# A nanobody at the proline loop of an IclR-type domain

A proline set between two glycines marks this site on the HTH IclR-type domain-containing protein from Stenotrophomonas. Its loop joins two glutamate-bearing helices, beside strands that display hydrophobic side chains.

Target sequence: MADAGIADGTATRILQLLQEGPGLAGELAAELQLPSNRVSSYLHQLAKTGRVQRAPFHGPDERPSVLWSLQVVVPHE

Starting nanobody: QVQLQESGGGLVQAGGSLRLSCAASGNDYRIFLMGWYRQAPGKEREFVAGIYLYGSTNYADSVKGRFTISRDNAKNTVYLQMNSLKPEDTAVYYCAVYAFSETVIAERYDYWGQGTQVTVSS

Predicted complex (target, then binder):
């Protein structure tokens, strides 16, 4: 699959937002003024390439959610 | 560690408004979820409202439409605007935060304020 989102700048915008900390796909989408399903697709692609990570999270309303954050990158020697 | 400083509680007549504030300080973790809980005498602590780092919010059904949570990320401060207050809203209100390190998120909701009393008279 092509490196979706990097060519059109959306993946870069997502990565820039995540420098502030982790977020839910829906709130990241609202910041970017994009549909949540598009941002979720970019997040999954970024995870496949090791740029972001996901973690299950139960919020205070007891509903399961997924938090997305930048992958901790170990520099290549 | 995270330290929390709550303010804004007090006595108000039914139908009135109060605004609670909670400033978080510390440098060990990044705070991504901030919220408010309350506990009335003889009752269990209950969730009131929460807000995620990028603005997603959750509210208990009992306060929807009357309370609004917001945050200022530059100040690590969360606010609870409480309008149309009812005597049933009388409780100690606690600020709580969830923080995680730079790695995999740990489920931690260990940082709690000391509480601020809200009393709504009829």
């Amino acid at each position: 699959m092509a490196d979706a989102g990097i060519a059109d700048g959306t993946a870069t915008r997502i990565l820039q937002l995540l420098q502030e900390g982790p977020g839910l796909a829906g709130e990241l989408a609202a910041e970017l003024q994009l549909p949540s399903n598009r941002v979720s697709s970019y997040l999954h692609q970024l995870a496949k390439t090791g740029r972001v990570q996901r973690a299950p999270f139960h919020g205070p309303d007891e509903r399961p959610s997924v938090l997305w954050s930048l992958q901790v990158v170990v520099p290549h020697e | 560690q995270v330290q929390l400083q709550e303010s804004g509680g007090g006595l108000v007549q039914a139908g009135g408004s109060l605004r609670l504030s909670c400033a978080a300080s510390g440098n060990d973790y990044r705070i991504f979820l901030m919220g408010w809980y309350r506990q009335a005498p003889g009752k269990e602590r209950e969730f009131v409202a929460g807000i995620y780092l990028y603005g997603s919010t959750n509210y208990a059904d009992s306060v929807k439409g009357r309370f609004t949570i917001s945050r200022d990320n530059a100040k690590n401060t969360v606010y609870l605007q409480m309008n149309s207050l009812k005597p049933e809203d009388t409780a100690v209100y606690y600020c709580a935060v969830y923080a995680f390190s730079e790695t995999v998120i740990a489920e931690r909701y260990d940082y709690w304020g000391q509480g601020t009393q809200v009393t709504v008279s009829s």

All structures, and all verdicts on whether binding rose, fell or held, were computed rather than measured. Numbering runs sequentially along each chain, without an antibody scheme. Target residues are identified as such, and all others belong to the nanobody.

## Mutant 1

Tyr54Arg in CDR2 accompanied Tyr98His, Ala106Leu and Arg108Gln in CDR3. Tyr54 had hydrogen-bonded to the target's Leu17 and Gly21 backbone, amid its glutamates; the others had no steady contact. The variant showed improved predicted binding and became the running best.

Arg54 kept those bonds, added one to the target's Pro22 backbone and formed salt bridges with its Glu20 and Glu27, as suits a cation in an acidic pocket. His98 met target Phe57, Leu106 lay against target Ala55, Leu67 and Ser69, and Gln108 bonded to the target's Pro56 backbone. Any of these could have contributed.

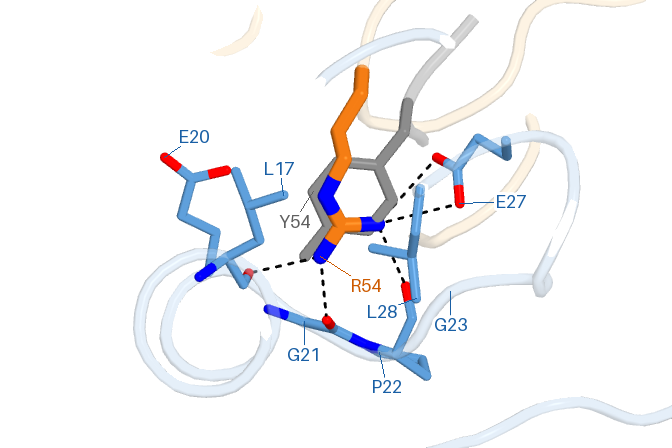
Tyr54Arg (old side chain gray, new orange) is shown among target Leu17, Glu20, Gly21, Pro22 and Glu27 (blue). The close-ups each come from a single predicted structure, whose polar contacts are dashed; the discussion ignores those that don't recur across predictions.

## Mutant 2

This mutant combined Arg30Lys, Leu53Asn, Glu102Tyr and Thr103Ser. Arg30, in CDR1, had bonded to the target's Glu20 backbone, while Leu53, Glu102 and, faintly, Thr103 touched its Gly21, Ser69 and Val72, respectively. The substitutions were predicted to reduce affinity greatly.

Tyr102 reached target Val72, but Lys30 made no lasting contact and Asn53 only skimmed the loop. Retaining a positive charge at position 30 was apparently insufficient.

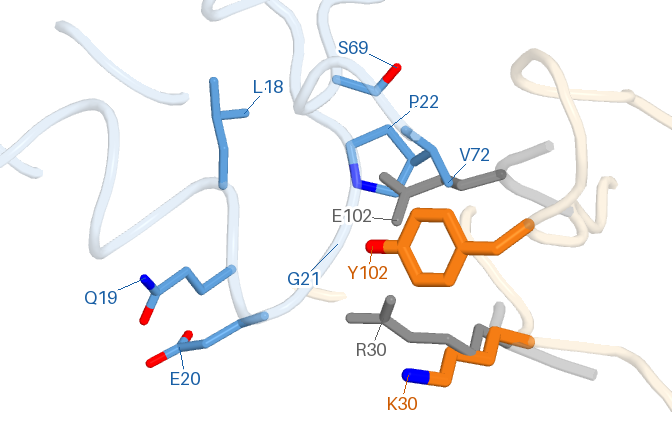
Glu102Tyr and Arg30Lys are shown with target Glu20, Ser69 and Val72.

## Mutant 3

Arg30Phe, Tyr52Phe, Phe100Tyr and Ile105Val came together. Arg30 and Phe100 had contacted the target's proline loop, Tyr52 its Leu24, Glu27 and Phe57, and Ile105 had grazed its Gln53. The modelled binder engaged the target less tightly than the running best.

Phe52 kept the same neighbours and Tyr100 still touched target Pro22. Phe30, which lacks a side-chain donor, lost the backbone bond, a plausible cost.

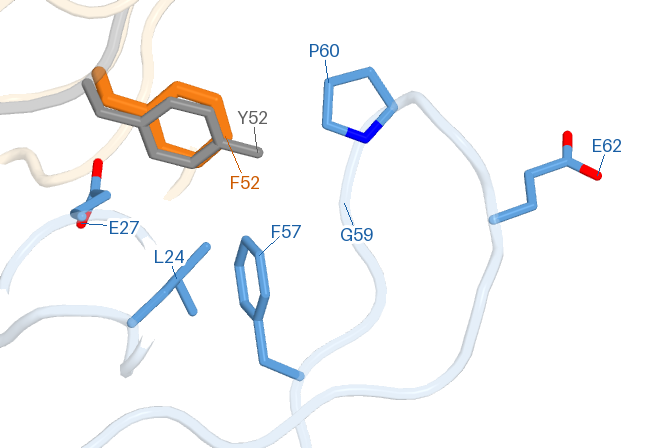
Tyr52Phe is shown with target Leu24, Glu27 and Phe57.

## Mutant 4

Phe100Val alone replaced a ring that had rested on target Gly21 and Pro22. Predicted affinity climbed, and the change was carried forward.

Val100 touched target Pro22 and Leu67, while Thr103 gained a backbone bond to target Gln53, although Arg54 lost its bridge to target Glu20. The compact side chain probably let CDR3 settle against the strands.

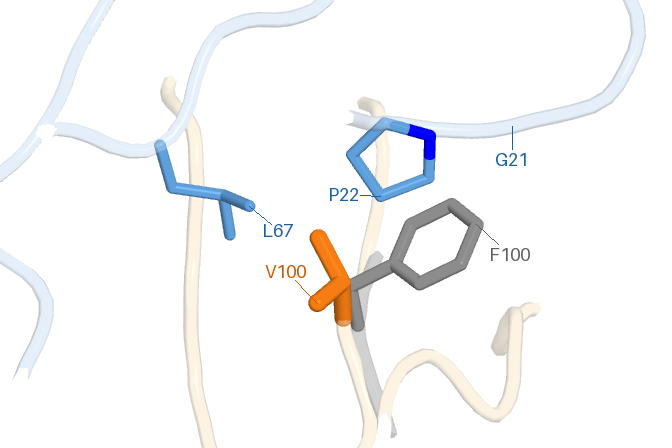
Phe100Val is shown with target Gly21, Pro22 and Leu67.

## Mutant 5

Phe32Ile, Leu53Lys and Arg54Asn altered the centre of the interface. Phe32 had spanned the target from Pro22 to Phe57 and Leu67, Leu53 had touched its Gly21, and Arg54 had filled the acidic pocket. This binder was predicted to be far looser than the running best.

No reliable complex emerged. Losing both the broad ring and the long cation may have been responsible.

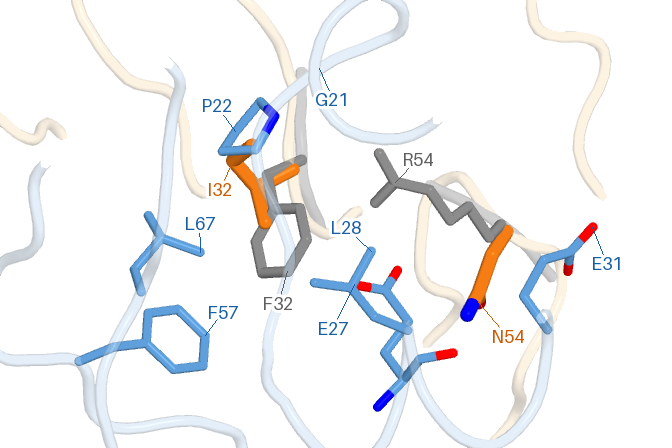
Arg54Asn and Phe32Ile are overlaid on the earlier design's pose, near target Pro22, Glu27 and Phe57.

## Mutant 6

Arg30Met, Tyr52Asp, Leu53Ile and Asn58Lys came next. Arg30 had bonded to the target's Gln19 and Glu20 backbone, Tyr52 covered its Leu24 and Phe57, Leu53 met its Gly21, and Asn58 brushed its Pro60. The variant showed sharply reduced predicted binding.

Its placement was uncertain, so contacts offered no explanation, though aspartate would be a poor partner for the hydrophobic patch under Tyr52.

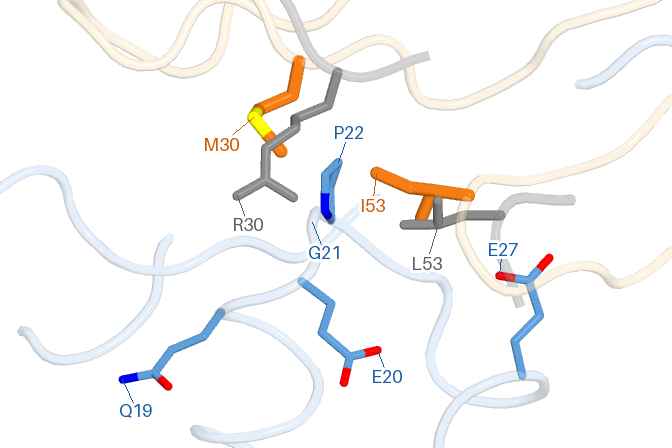
Arg30Met and Leu53Ile are shown with target Gln19, Glu20 and Gly21.

## Mutant 7

Arg54Ile and Leu106His replaced the pocket arginine and a leucine lying along the target's strands, while Ser56Tyr enlarged a residue just touching target Glu27. The substitutions greatly reduced computed affinity.

Ile54 touched only target Glu27, and His106 only target Ala55. These losses presumably outweighed a new bond from Tyr56 to the target's Glu31 backbone.

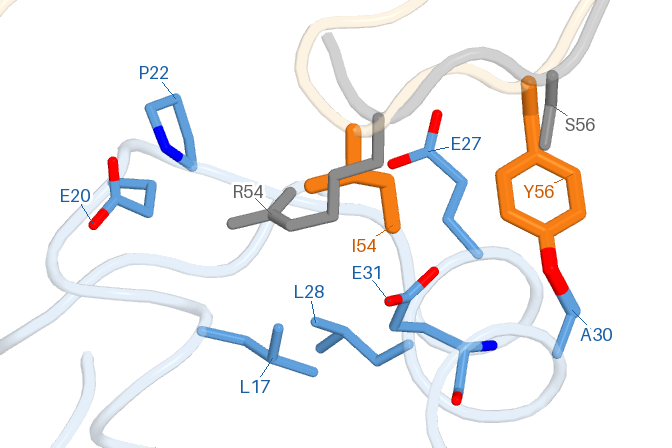
Arg54Ile and Ser56Tyr are shown with target Leu17, Glu27, Ala30 and Glu31.

## Mutant 8

Arg30Ser and Arg54Leu removed the arginines bonded to the target's loop. Thr103Val and Val104Phe changed residues contacting its Gln53 and Val74. The binder was expected to engage less tightly than the running best.

Ser30 merely touched target Pro22 and Leu54 target Glu27, while Val103 and Phe104 made little contact. The missing hydrogen bonds offered a likely reason.

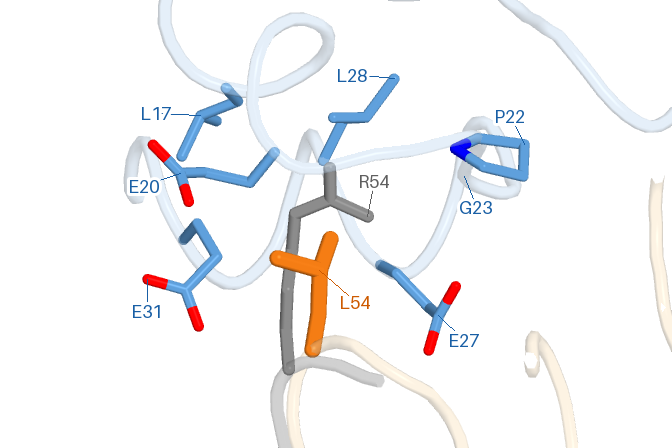
Arg54Leu is shown with target Leu17, Pro22 and Glu27.

## Mutant 9

This mutant carried Tyr52Phe, Val100Ile, Val104Trp and Leu106Tyr. The old residues had lain, in order, on the target's Leu24 and Phe57, its Pro22 and Leu67, its Val74, and its strands. Predicted affinity slipped.

Phe52 and Ile100 preserved their contacts. Trp104 left target Val74 and Tyr106 touched only target Ala55 and Pro56, suggesting that the large rings fitted poorly.

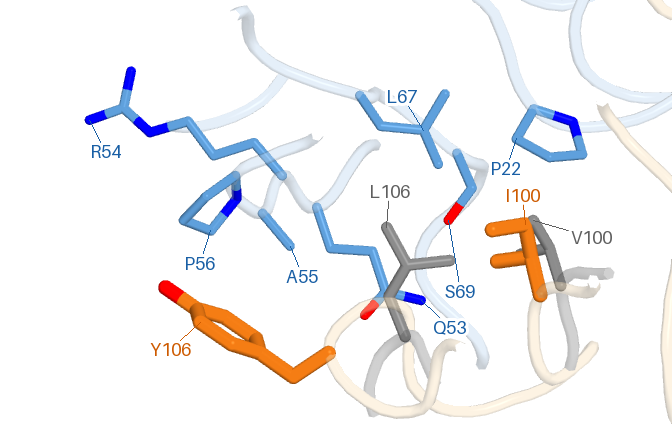
Leu106Tyr and Val100Ile are shown with target Pro22, Ala55, Pro56 and Leu67.

## Mutant 10

Arg54Tyr returned the starting residue to the pocket, alongside Glu102Asp and Val104Ile, whose predecessors had touched target Ser69 and Val74. The calculation rated this binder much looser than the running best.

Tyr54 bonded to the target's Leu17 and Gly21 backbone but lacked the Pro22 bond and salt bridge. Ile104 kept its contact, whereas Asp102 left target Ser69, so the reversion may not have been the only cost.

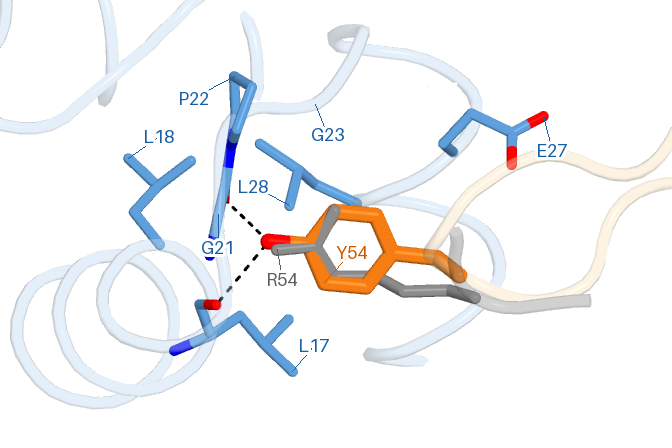
Arg54Tyr is shown with target Leu17, Gly21, Pro22 and Glu27.

## Mutant 11

Phe32Tyr added a hydroxyl to the central ring. Val104Asn, Ile105Tyr and Leu106Asp changed residues that had touched target Val74, grazed target Gln53 and covered the strands, respectively. The variant showed much weaker predicted binding.

Tyr32 hydrogen-bonded to target Glu27 and Tyr105 reached target Pro22 and Ser69, but Asn104 lost contact and Asp106 scarcely met the strands. A carboxylate probably suited that largely nonpolar surface badly.

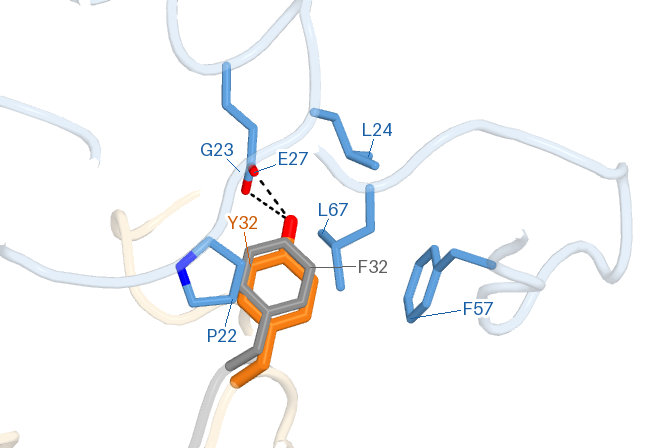
Phe32Tyr is shown with target Pro22, Glu27, Phe57 and Leu67.

## Mutant 12

Arg30His, Phe32Asp and Tyr52Phe changed a donor to the target's loop backbone and the rings against its Phe57. The substitutions were predicted to reduce affinity severely.

No dependable pose was found. Asp32 was a natural suspect, since it would put negative charge near target Glu27 and surrender the ring's packing.

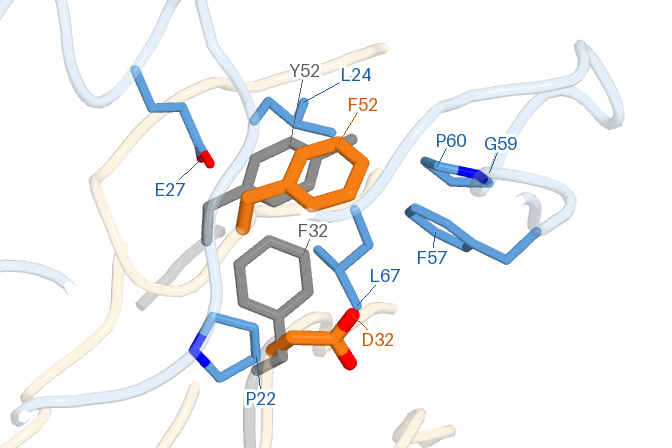
Phe32Asp and Tyr52Phe are shown with target Pro22, Glu27 and Phe57.

## Mutant 13

Arg30Gln joined His98Trp, Glu102Ser and Thr103Val. The old residues had contacted the target's loop backbone, Phe57, Ser69 and Gln53, respectively. The modelled binder engaged far less tightly than the running best.

Trp98 extended to target Pro60, but Gln30 lost the backbone bonds, Ser102 and Val103 disengaged, and Phe32 covered less of the target. Added packing at one edge apparently could not compensate.

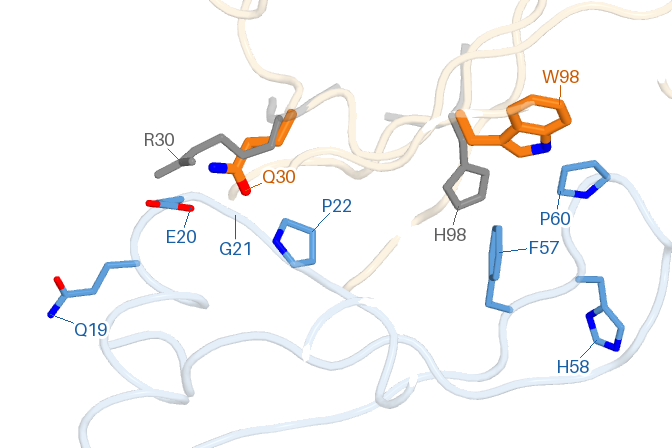
Arg30Gln and His98Trp are shown with target Glu20, Pro22, Phe57 and Pro60.

## Mutant 14

Arg30Tyr and Arg54Leu replaced the loop-binding arginines, while Asn58Asp and His98Ser altered residues beside target Pro60 and Phe57. Computed affinity fell steeply.

Tyr30 and Leu54 still touched the target, but neither bonded to its loop backbone, and CDR3 lost its bonds to target Gln53. Packing seemed a poor substitute for these polar contacts.

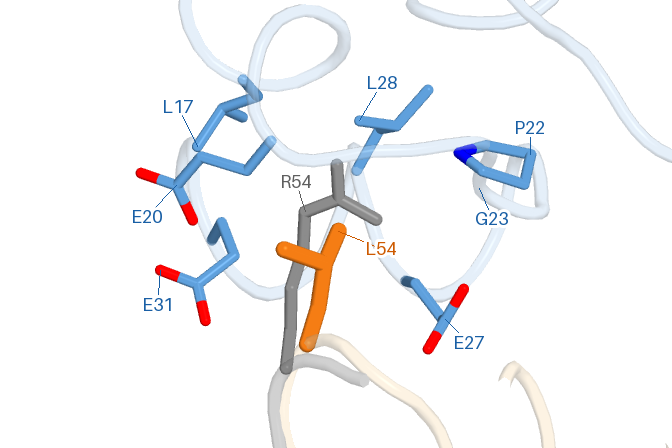
Arg54Leu is shown with target Leu17, Pro22, Glu27 and Glu31.

## Mutant 15

Phe32Tyr was combined with Asn58Pro and Val104Asp. Phe32 had bridged the target's loop and strands, Asn58 had brushed its Pro60, and Val104 had rested on its Val74. This binder was predicted to be tighter and became the running best.

Tyr32 bonded to target Glu27, Arg54 paired with target Glu31, and Ile105 gained a backbone bond to target Gln53. Pro58 and Asp104 made little or no contact and may have acted through loop shape. Mutant 11 also contained Tyr32, so its hydroxyl alone did not ensure a gain.

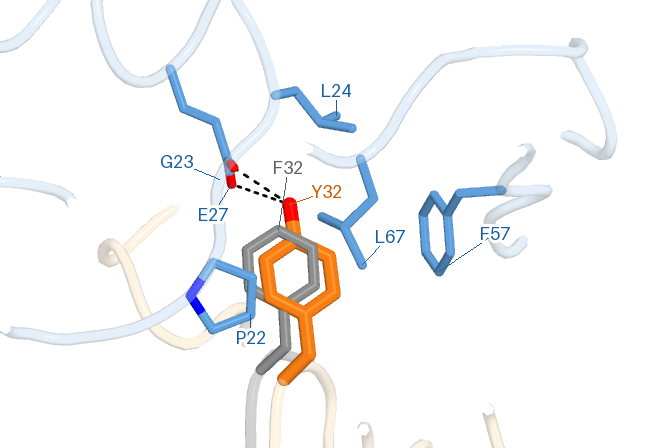
Phe32Tyr is shown with target Pro22, Glu27, Phe57 and Leu67.

## Mutant 16

Tyr52Phe and His98Asp changed residues against target Phe57, and Leu106Val shortened one now resting on target Ala55. The variant showed greatly reduced predicted binding.

Phe52 stayed on target Phe57, but Asp98 lost contact and Val106 barely reached the strand. The CDR3 changes therefore seemed the likelier causes.

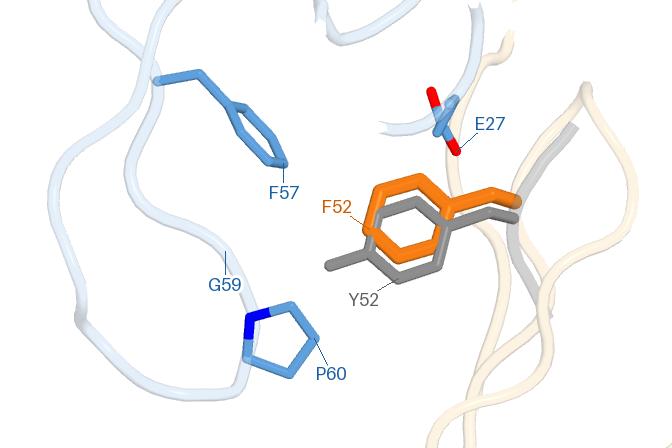
Tyr52Phe is shown with target Phe57 and Pro60.

## Mutant 17

Arg30Thr, Leu53Gly and Leu106Ile replaced residues contacting the target's Glu20 backbone, Gly21 and Ala55, respectively. The substitutions were expected to reduce affinity substantially.

Ile106 kept its contact, but Thr30 only touched target Pro22, Gly53 lost contact, and Thr103 released target Gln53. The shortened side chains probably left the target's loop poorly held.

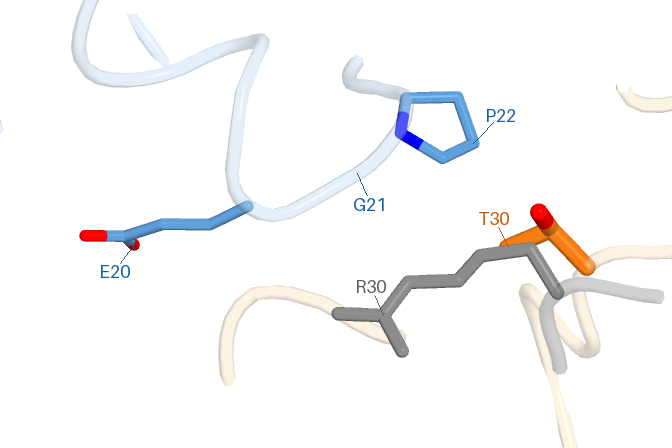
Arg30Thr is shown with target Glu20, Gly21 and Pro22.

## Mutant 18

This mutant combined Tyr32Phe, Leu33Ile, Arg54Gly and Thr103Tyr. Tyr32 had bonded to target Glu27, Leu33 touched target Pro60, Arg54 filled the pocket, and Thr103 met target Gln53 and Val72. The binder was predicted to engage far less tightly than the running best.

No convincing complex formed in the model. Phe32 had served earlier, making the emptied pocket a likelier cause.

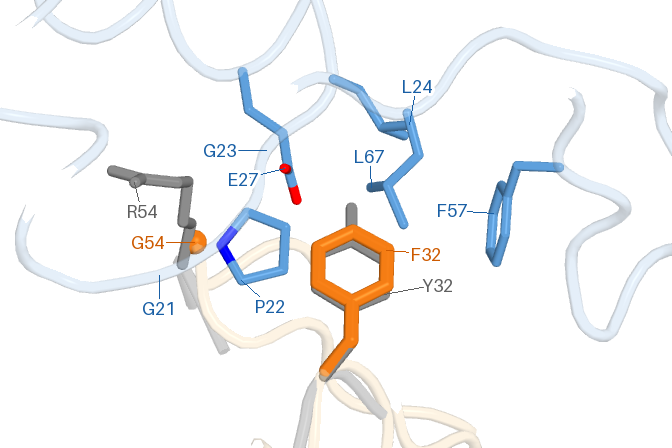
Tyr32Phe and Arg54Gly are shown with target Gly21, Pro22, Glu27 and Phe57.

## Mutant 19

Tyr52Leu and His98Pro replaced rings against target Phe57, Arg54Phe replaced the pocket cation, and Ile105Lys altered a residue now lying across the target's Gln53 to Ala55, Leu67 and Ser69. Predicted affinity dropped sharply.

The pose was unresolved, so no single cause could be assigned, although Phe54 could not supply arginine's side-chain hydrogen bonds.

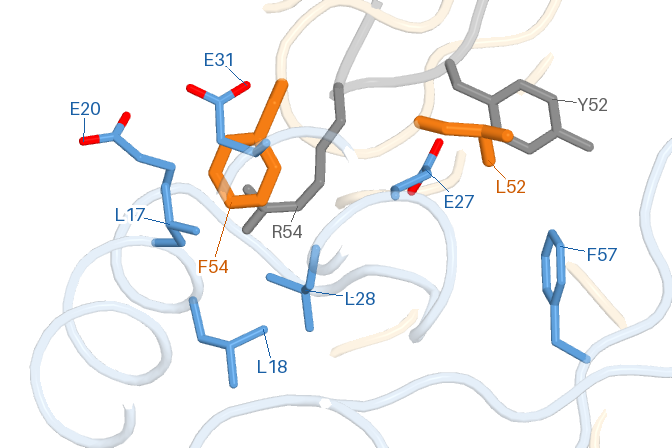
Arg54Phe and Tyr52Leu are shown with target Leu17, Glu27, Glu31 and Phe57.

## What the target asks of a binder

Mutant 15 was the overall best, with a confidently modelled interface and far better predicted binding than the start. It carried Phe32Tyr, Tyr54Arg, Asn58Pro, Tyr98His, Phe100Val, Val104Asp, Ala106Leu and Arg108Gln.

Final sequence: QVQLQESGGGLVQAGGSLRLSCAASGNDYRIYLMGWYRQAPGKEREFVAGIYLRGSTPYADSVKGRFTISRDNAKNTVYLQMNSLKPEDTAVYYCAVHAVSETDILEQYDYWGQGTQVTVSS

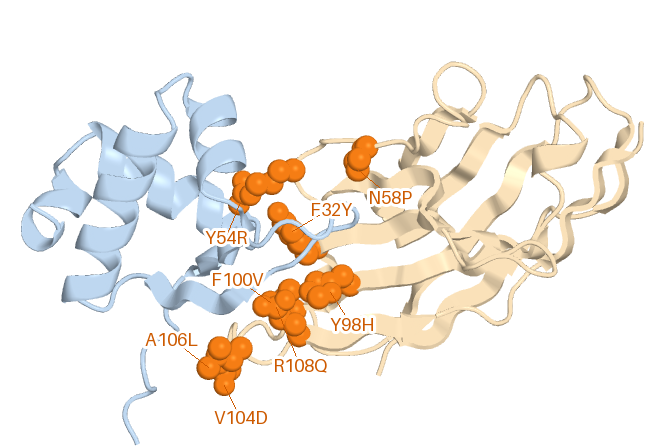
The final complex is shown with the target pale blue, the binder pale orange and the changed side chains as orange spheres.

The predictions favored long hydrogen-bond donors at the target's proline loop: Arg54 in the acidic pocket and Arg30 against the backbone. They favored aromatic rings at 32, 52 and 98 around target Phe57, and leucine at 53 beside target Gly21. Along the strands they favored aliphatic Val100, Ile105 and Leu106, with backbone bonds from Thr103 and Ile105 and a polar contact from Gln108.

Only Phe100Val was tested alone, so the other preferences remained inferences. The predictions argued against replacing either arginine, restoring a large ring at 100, or placing aspartate at 32, 52, 98 or 106, although it was accepted at the peripheral position 104.